Fitting a Minibinder to a Diatom Transcription Factor

How does a small helical protein grip a surface that is partly oily and partly charged? The target, a transcription factor from Seminavis robusta, presents leucine, methionine and valine side chains close to arginines and glutamates. Covering the first group releases water favorably, while covering the second costs energy unless a polar partner takes the water's place.

The target sequence, possibly a single domain of the protein, is: MSNPSRAQEPAIRLPPTISLCIDAQRQRFPGLLHMVLSRASSGIDPDTEAIVSFQDHGRAFRIHNQEQFCERVLPVLFLEAMSWNDFLEQLRRFGFRRLTNAGPDQGAFYHLHFSHHQPQLAEHIVYNETEIAPLDRPGPNLALIHPTP

The starting binder, 94 residues long, is: MSKEVEEVMKKFPDEPMGKAIKLLAEASEDGKNEDLKYYKELLSHHIAYLEEVLEKVEKAAKEKNSEELKEQAEKLRKYLDALKELYEKIEKKL

Backbone model:
């Protein structure tokens, strides 16, 4: 459920000087995302949890409400104008995938080094400038890899 | 609410950074110690980011002798000052 008019907001047409600073944001993004998601998933921030949260197994996250995510979460993550499509492109460049697997994780966002239970792994998530895989791809079966206790 | 935060919220309420500062200011007012530590860490990342951005914008403004870039640097400075005030306010509560 996307809003096409919001996809054409100024985030794509950043002033040239602000575009020169995107590299600094890239260095901080995976850790910031993890901080926001960990707080949302801990029950401390139910308003954000209703918008975005980790899956129960902690190895993927789901955006439950696209419009509210763009309105209330993205400004905290980037401090700049960012459309939904811009955000998806950033995830793709960082090597995240939106899972196509049938089942409970379909549509959730996954990265090998992005785990609720191992926050320091996010430091190993790097921005890829070339030869970037499509966003929508299958991933491992997360229920088999990380069974609930 | 601090002087610098109020100025940003009045001047730039619809810009992403103004919205972010408002969200952070409101969220930190009712915080317990664990909430305040979370917001402090979040703010430290954004302060570091904006300091890098401002340095690059100021350099480009000088190199190009550009009034547009100077105005952007002044706006970024106001954002940075507001984030630092929030950070300092949180530190006093901890």
């Amino acid at each position: 459920m996307s809003n096409p008019s919001r996809a054409q907001e100024p985030a794509i047409r950043l002033p040239p000087t602000i575009s020169l600073c995107i590299d600094a944001q890239r260095q901080r993004f995976p850790g910031l995302l993890h901080m926001v998601l960990s707080r949302a998933s801990s029950g401390i921030d139910p308003d954000t949890e209703a918008i975005v949260s980790f899956q129960d197994h902690g190895r993927a996250f789901r955006i439950h409400n696209q419009e509210q995510f763009c309105e209330r979460v993205l400004p905290v993550l980037f401090l700049e104008a960012m459309s939904w499509n811009d955000f998806l492109e950033q995830l793709r460049r960082f090597g995240f995938r939106r899972l196509t697997n049938a089942g409970p994780d379909q549509g959730a966002f996954y990265h090998l080094h992005f785990s609720h239970h191992q926050p320091q792994l996010a430091e190993h998530i790097v921005y890829n400038e070339t030869e970037i895989a499509p966003l929508d791809r299958p991933g491992p079966n997360l229920a088999l890899i990380h069974p609930t206790p | 609410m601090s002087k610098e935060v109020e100025e940003v919220m009045k001047k730039f309420p619809d810009e992403p950074m103004g919205k972010a500062i408002k969200l952070l200011a409101e969220a930190s007012e009712d915080g317990k110690n664990e909430d305040l530590k979370y917001y402090k860490e979040l703010l430290s990342h954004h302060i570091a980011y904006l300091e890098e951005v401002l340095e690059k914008v100021e350099k480009a403004a000088k190199e190009k002798n550009s009034e547009e870039l100077k105005e952007q640097a002044e706006k970024l400075r106001k954002y940075l000052d507001a984030l630092k005030e929030l950070y300092e306010k949180i530190e006093k509560k901890l």

Every structure and outcome here is computed by prediction, with no binding measured. Each step makes one or more swaps in the running best, which at first is the starting binder.

1. Binder V53, in helix 3, rests against target C21. What happens when V53A trims it? Predicted affinity is essentially unchanged, and the swap is set aside. Alanine still reaches C21, which suggests that valine's extra methyl groups contribute little.

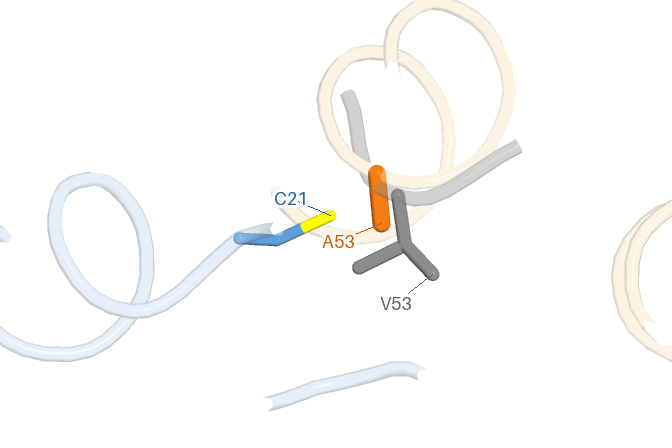
V53A beside target C21, with the old side chain gray, the new one orange and the target residue blue. These views use one predicted model apiece and draw its polar contacts as dashes; the description keeps to bonds found in a majority of the models.

2. Binder K19 has no regular partner, D35 forms a salt bridge with target R39, and L42 lies against target M35 and V76. How do K19T, D35E and L42K fare together? Predicted affinity decreases sharply, and all three are dropped. The variant cannot be placed reliably on the target. Burying lysine's charge among nonpolar residues is the likeliest cause, though this step cannot separate the swaps.

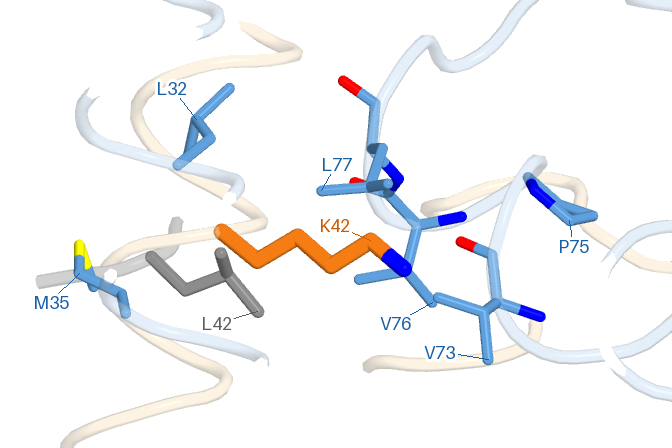
L42K, laid onto the earlier design's pose, near target L32, M35 and V76.

3. Neither binder K19 nor L69 touches the target consistently. What follows from K19R and L69W? Predicted affinity holds level, so the running best stands. The arginine grazes target E71 and the tryptophan meets target P16 and L20, while target L32 trades binder H45 for L42. Added contact apparently need not bring a net benefit.

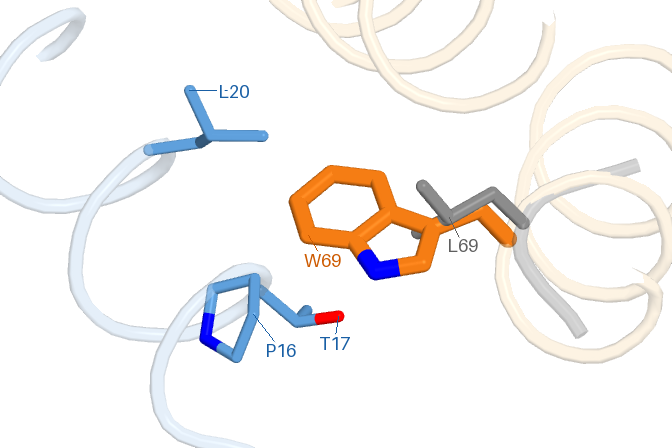
L69W with target P16, T17 and L20.

4. Binder Y39 leans on and hydrogen-bonds to target R39, E52 touches target A24 and pairs with R28, and L83 brushes target L79. Where do Y39E, E52D and L83I lead? There is no appreciable change in predicted affinity, and none is kept. Binder E39 takes over the R39 salt bridge from D35, the shorter D52 scarcely reaches the target, and I83 loses contact. Binder Y49 gains target R28 and L79, so gains and losses may cancel.

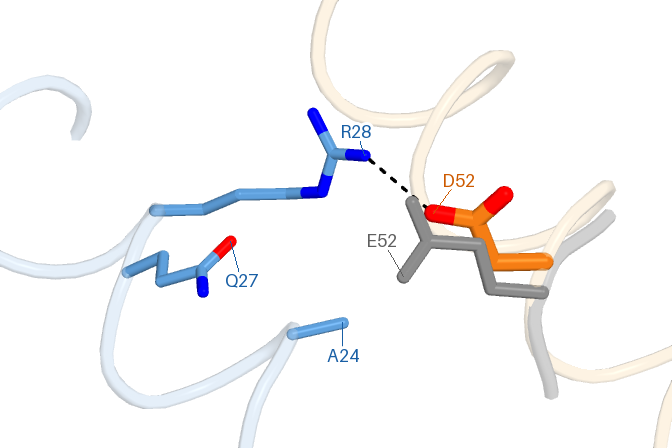
E52D with target A24, Q27 and R28.

5. Binder Q72, in helix 4, only skims target P15 and T17. Does adding a positive charge with Q72K matter? Predicted affinity stays about the same, and the starting binder remains the running best. The lysine finds no lasting partner, so its charge probably faces water.

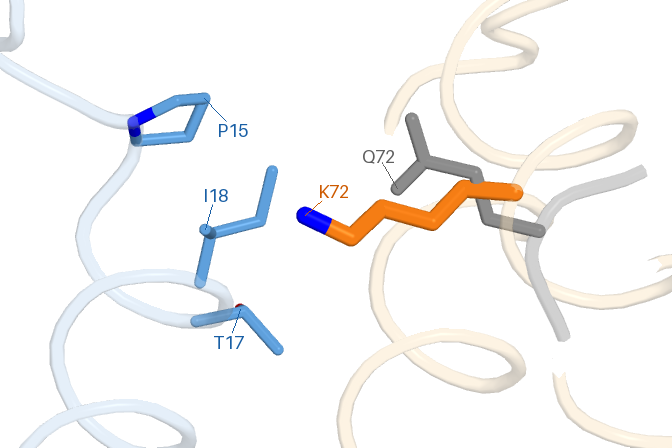
Q72K near target P15, T17 and I18.

6. Binder L23, in helix 2, lies against target R72. What does L23K do? It leaves predicted affinity roughly where it was and is not adopted. The lysine makes only glancing contact with R72, perhaps bending away from the like charge. Elsewhere, binder A48 gains target R28, and Y39 stops resting on target R39.

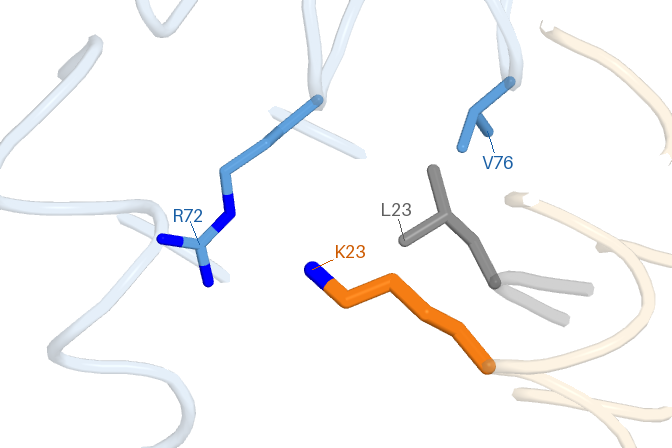
L23K with target R72 and V76.

7. Binder K19 sits in helix 2 without a stable target contact. What if K19G removes its side chain? Predicted affinity barely moves, and lysine stays. Glycine has no partner either, and binder H46 slips off target L32. This side chain seems dispensable for the interface, although glycine generally makes helices less stable.

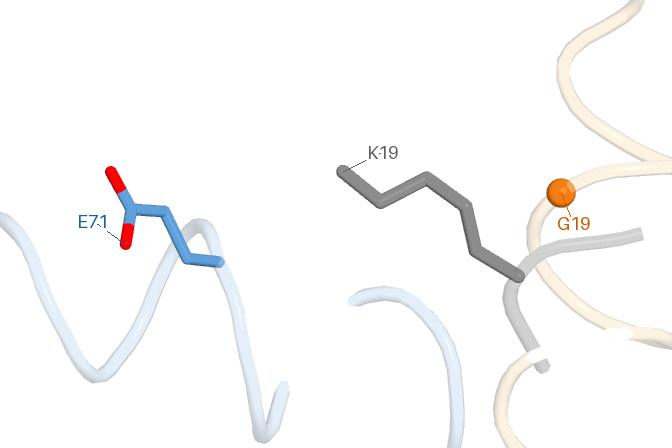
K19G near target E71.

8. Binder V53 touches target C21, while L76 in helix 4 has no consistent partner. What comes of V53A with L76Y? Predicted affinity increases, and both swaps enter the running best. Binder Y76 lies against target E80 and hydrogen-bonds to it, A53 keeps its contact, and binder A60 and L69 meet target L20. Since V53A alone was neutral, the tyrosine probably supplies the gain by carrying a hydroxyl out to the carboxylate, though the smaller alanine may help it fit.

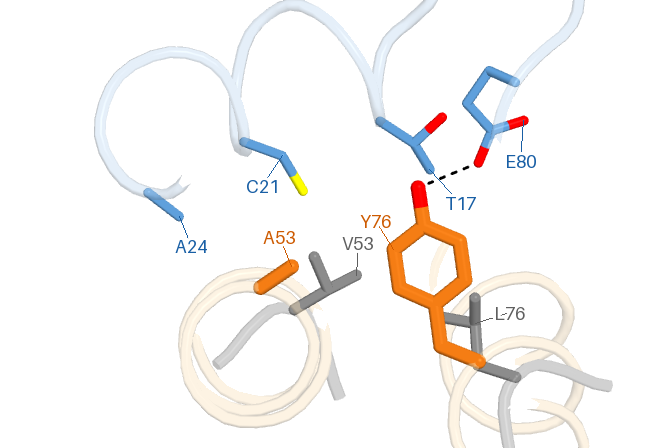
L76Y and V53A with target T17, C21, A24 and E80.

9. Binder Y38, in helix 3, spans target M35 and R39. How does Y38E, a negative charge beside that arginine, turn out? Predicted affinity decreases steeply, and tyrosine is retained. No dependable arrangement of the complex emerges. Presumably an opposite charge cannot replace a broad ring covering methionine and the arginine's stem.

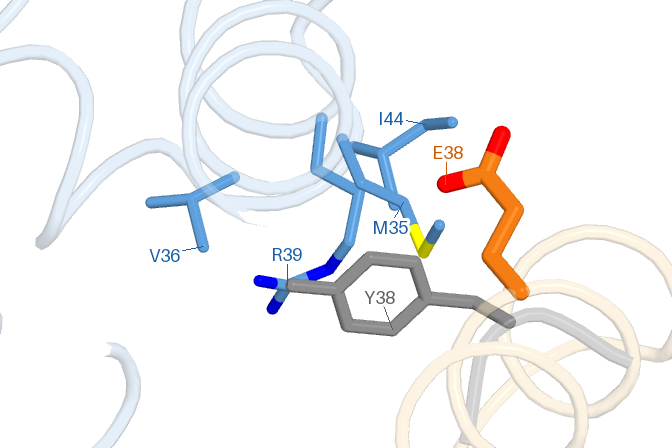
Y38E with target M35, V36, R39 and I44.

10. Binder L42 contacts target L32, M35 and V76. Binder H46 contacts target L32 and L79 and hydrogen-bonds to the V76 backbone, while binder K56 grazes target L20, D23 and A24. What do L42W, H46I and K56R achieve? Predicted affinity decreases, and the swaps are discarded. Binder W42 keeps M35 and V76 and now makes the backbone bond, I46 touches only L32, and R56 remains marginal. Binder Y76 also stops resting on target E80, which binder E15 approaches. The reshaped center may fit less well, but no single swap can be blamed.

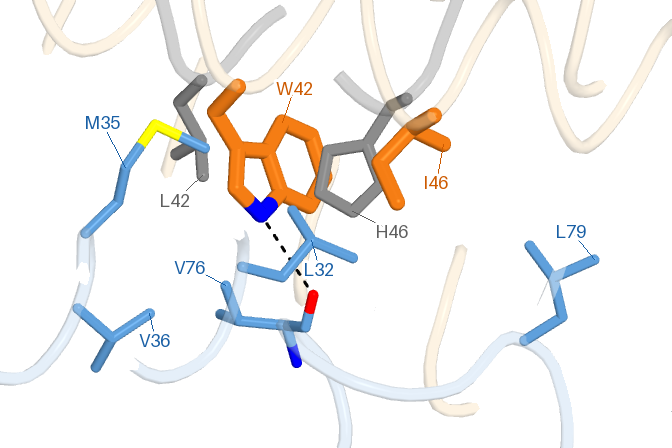
L42W and H46I with target L32, M35, V76 and L79.

11. Binder M17 touches target L79, L24 has no regular partner, and Y49 covers target C21, A24, Q25 and L79. What is the effect of M17F, L24I and Y49F? This time predicted affinity increases, and all three are carried forward. Binder F17 keeps L79, I24 stays out of contact, and F49 adds target R28. Binder K75 also forms a salt bridge with target E80. Phenylalanine may suit the nonpolar surface around L79, but the credit belongs to the group.

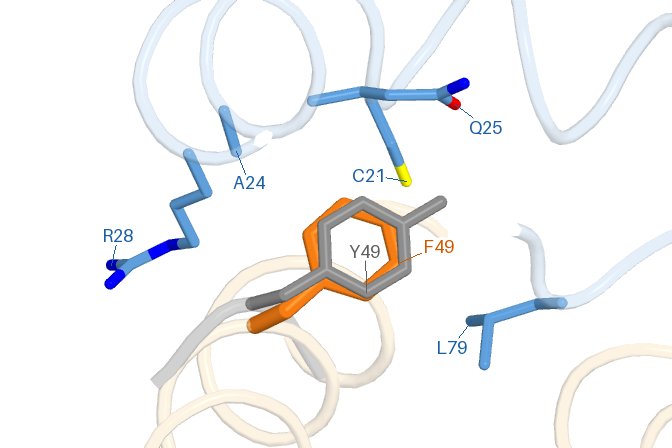
Y49F with target C21, A24, Q25, R28 and L79.

12. Binder Y38 still lies across target M35 and R39. What happens when Y38F removes just its hydroxyl? The result is a decrease in predicted affinity, so Y38 stays. Phenylalanine keeps both partners, and binder Y39 even gains a hydrogen bond to R39. The hydroxyl seems to matter, but the contacts do not show why.

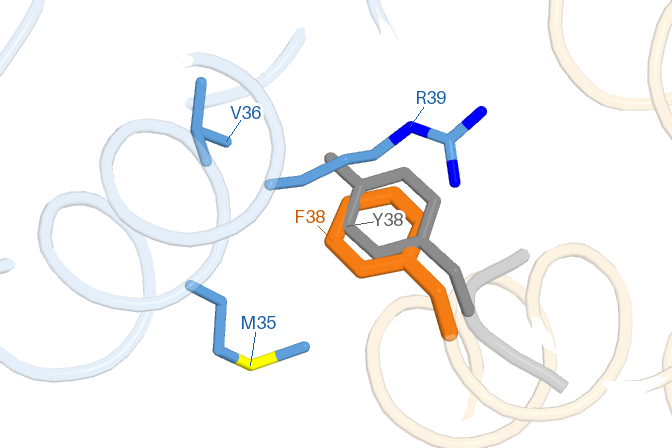
Y38F with target M35, V36 and R39.

13. Binder F17 and Y76 both touch target L79, Y76 hydrogen-bonds to target E80, and K56 brushes target L20. How does the complex respond to F17Q, K56D and Y76I? Predicted affinity decreases, leaving the running best in place. The binder shifts position, with Q17 bonding to the backbone of target L14, I76 meeting target P15 and I18, and D56 skimming target C21. These and other new contacts probably fail to repay the loosened hold on L79 and E80, though each swap's share is unknown.

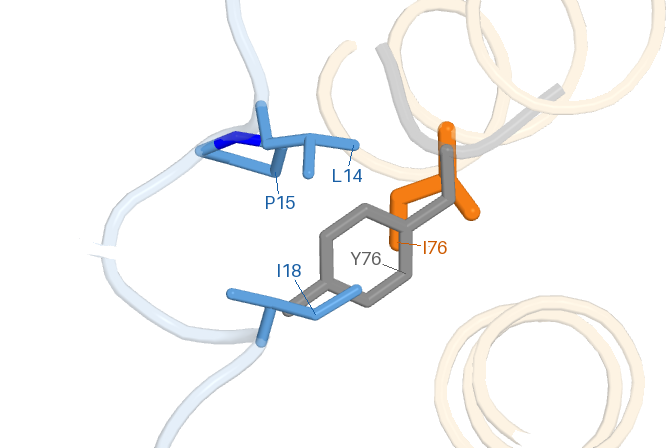
Y76I near target L14, P15 and I18, with the old binder laid onto the new pose.

14. Methionine is nonpolar and flexible. How does Y38M serve where the binder's ring meets target M35 and R39? Predicted affinity decreases greatly, and the swap is rejected. Binder M38 keeps R39 but loses M35, and binder E52 loses its salt bridge to target R28. Taken together, the replacements at position 38 suggest that the aromatic ring matters most and the hydroxyl adds something further.

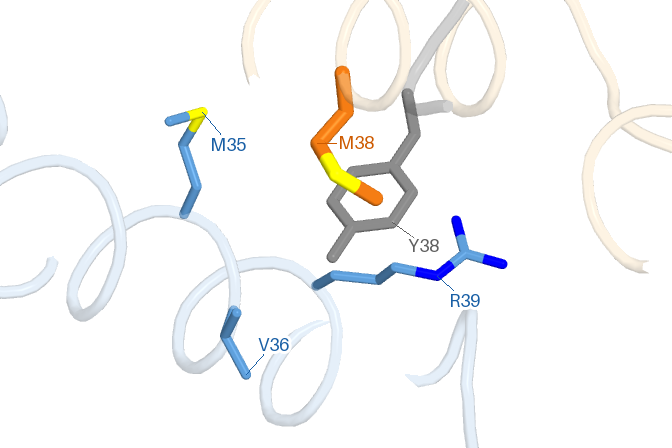
Y38M with target M35, V36 and R39.

15. Binder L69 now lightly touches target T17 and L20. What does a ring do here, with L69F? Predicted affinity is much the same, and leucine remains. Phenylalanine settles against target P16 and L20, as tryptophan did in step 3, so this patch seems to tolerate bulk without rewarding it.

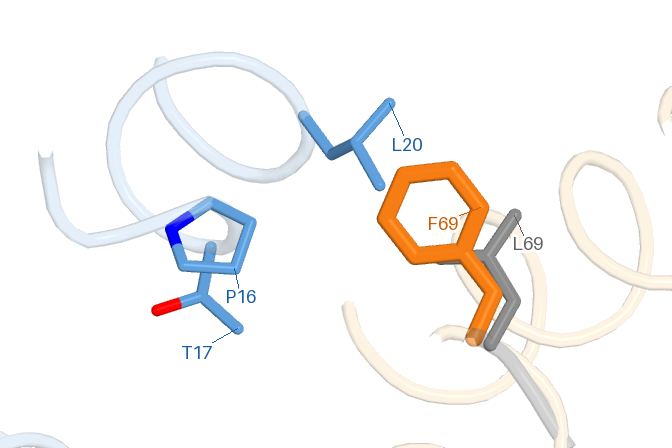
L69F with target P16, T17 and L20.

16. Binder Q72 now rests on target T17. What does Q72K do in this setting? Predicted affinity increases, and the swap joins the running best. Lysine keeps T17 and forms a salt bridge with target E80, while binder Y76 gains target C21. The same swap was neutral in step 5, so the changes kept since then probably bring it within reach of the carboxylate.

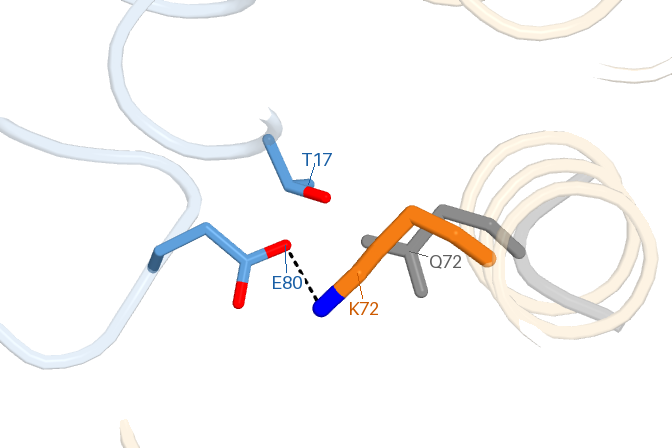
Q72K with target T17 and E80.

The overall best design carries M17F, L24I, Y49F, V53A, Q72K and L76Y. Its predicted affinity is far above that of the start, and its interface is modelled with confidence.

Its sequence is: MSKEVEEVMKKFPDEPFGKAIKLIAEASEDGKNEDLKYYKELLSHHIAFLEEALEKVEKAAKEKNSEELKEKAEKYRKYLDALKELYEKIEKKL

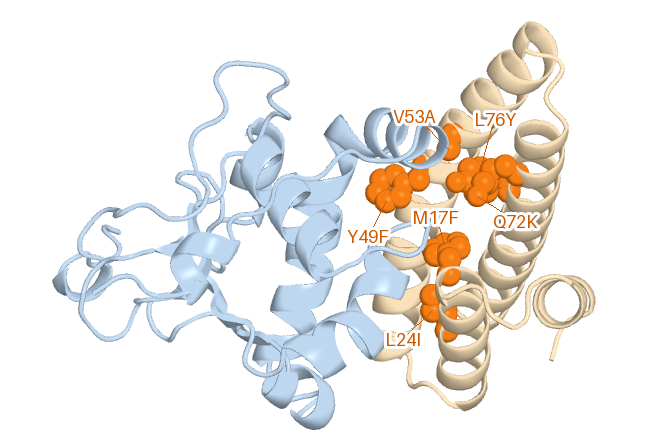
The final complex, with the target pale blue, the binder pale orange and the side chains that differ from the start as orange spheres.

What, then, does this target want from a binder? The predictions favor a largely nonpolar face on helix 3. Binder Y38 covers target M35 and R39, L42 sits on target M35 and V76, H46 hydrogen-bonds to the target's V76 backbone, and F49 lies against target Q25, R28 and L32. Binder F17 and L50 supply nonpolar cover for target L79. The evidence is clearest for tyrosine at position 38, since the swaps at 17, 42, 46 and 49 came only in groups.

Around that face, the predictions favor polar partners for the target's charges. Binder D35 pairs with target R39, and helix 4 surrounds target E80 with a hydrogen bond from Y76 and salt bridges from K72 and K75. They argue against replacing Y38 and, less directly, against a charge at binder position 42, a bulky ring there combined with loss of H46, or giving up the rings at 17 and 76 together. Extra bulk at binder position 69 earns no evident benefit, and lysine at 72 appears to help only once it can reach its partner.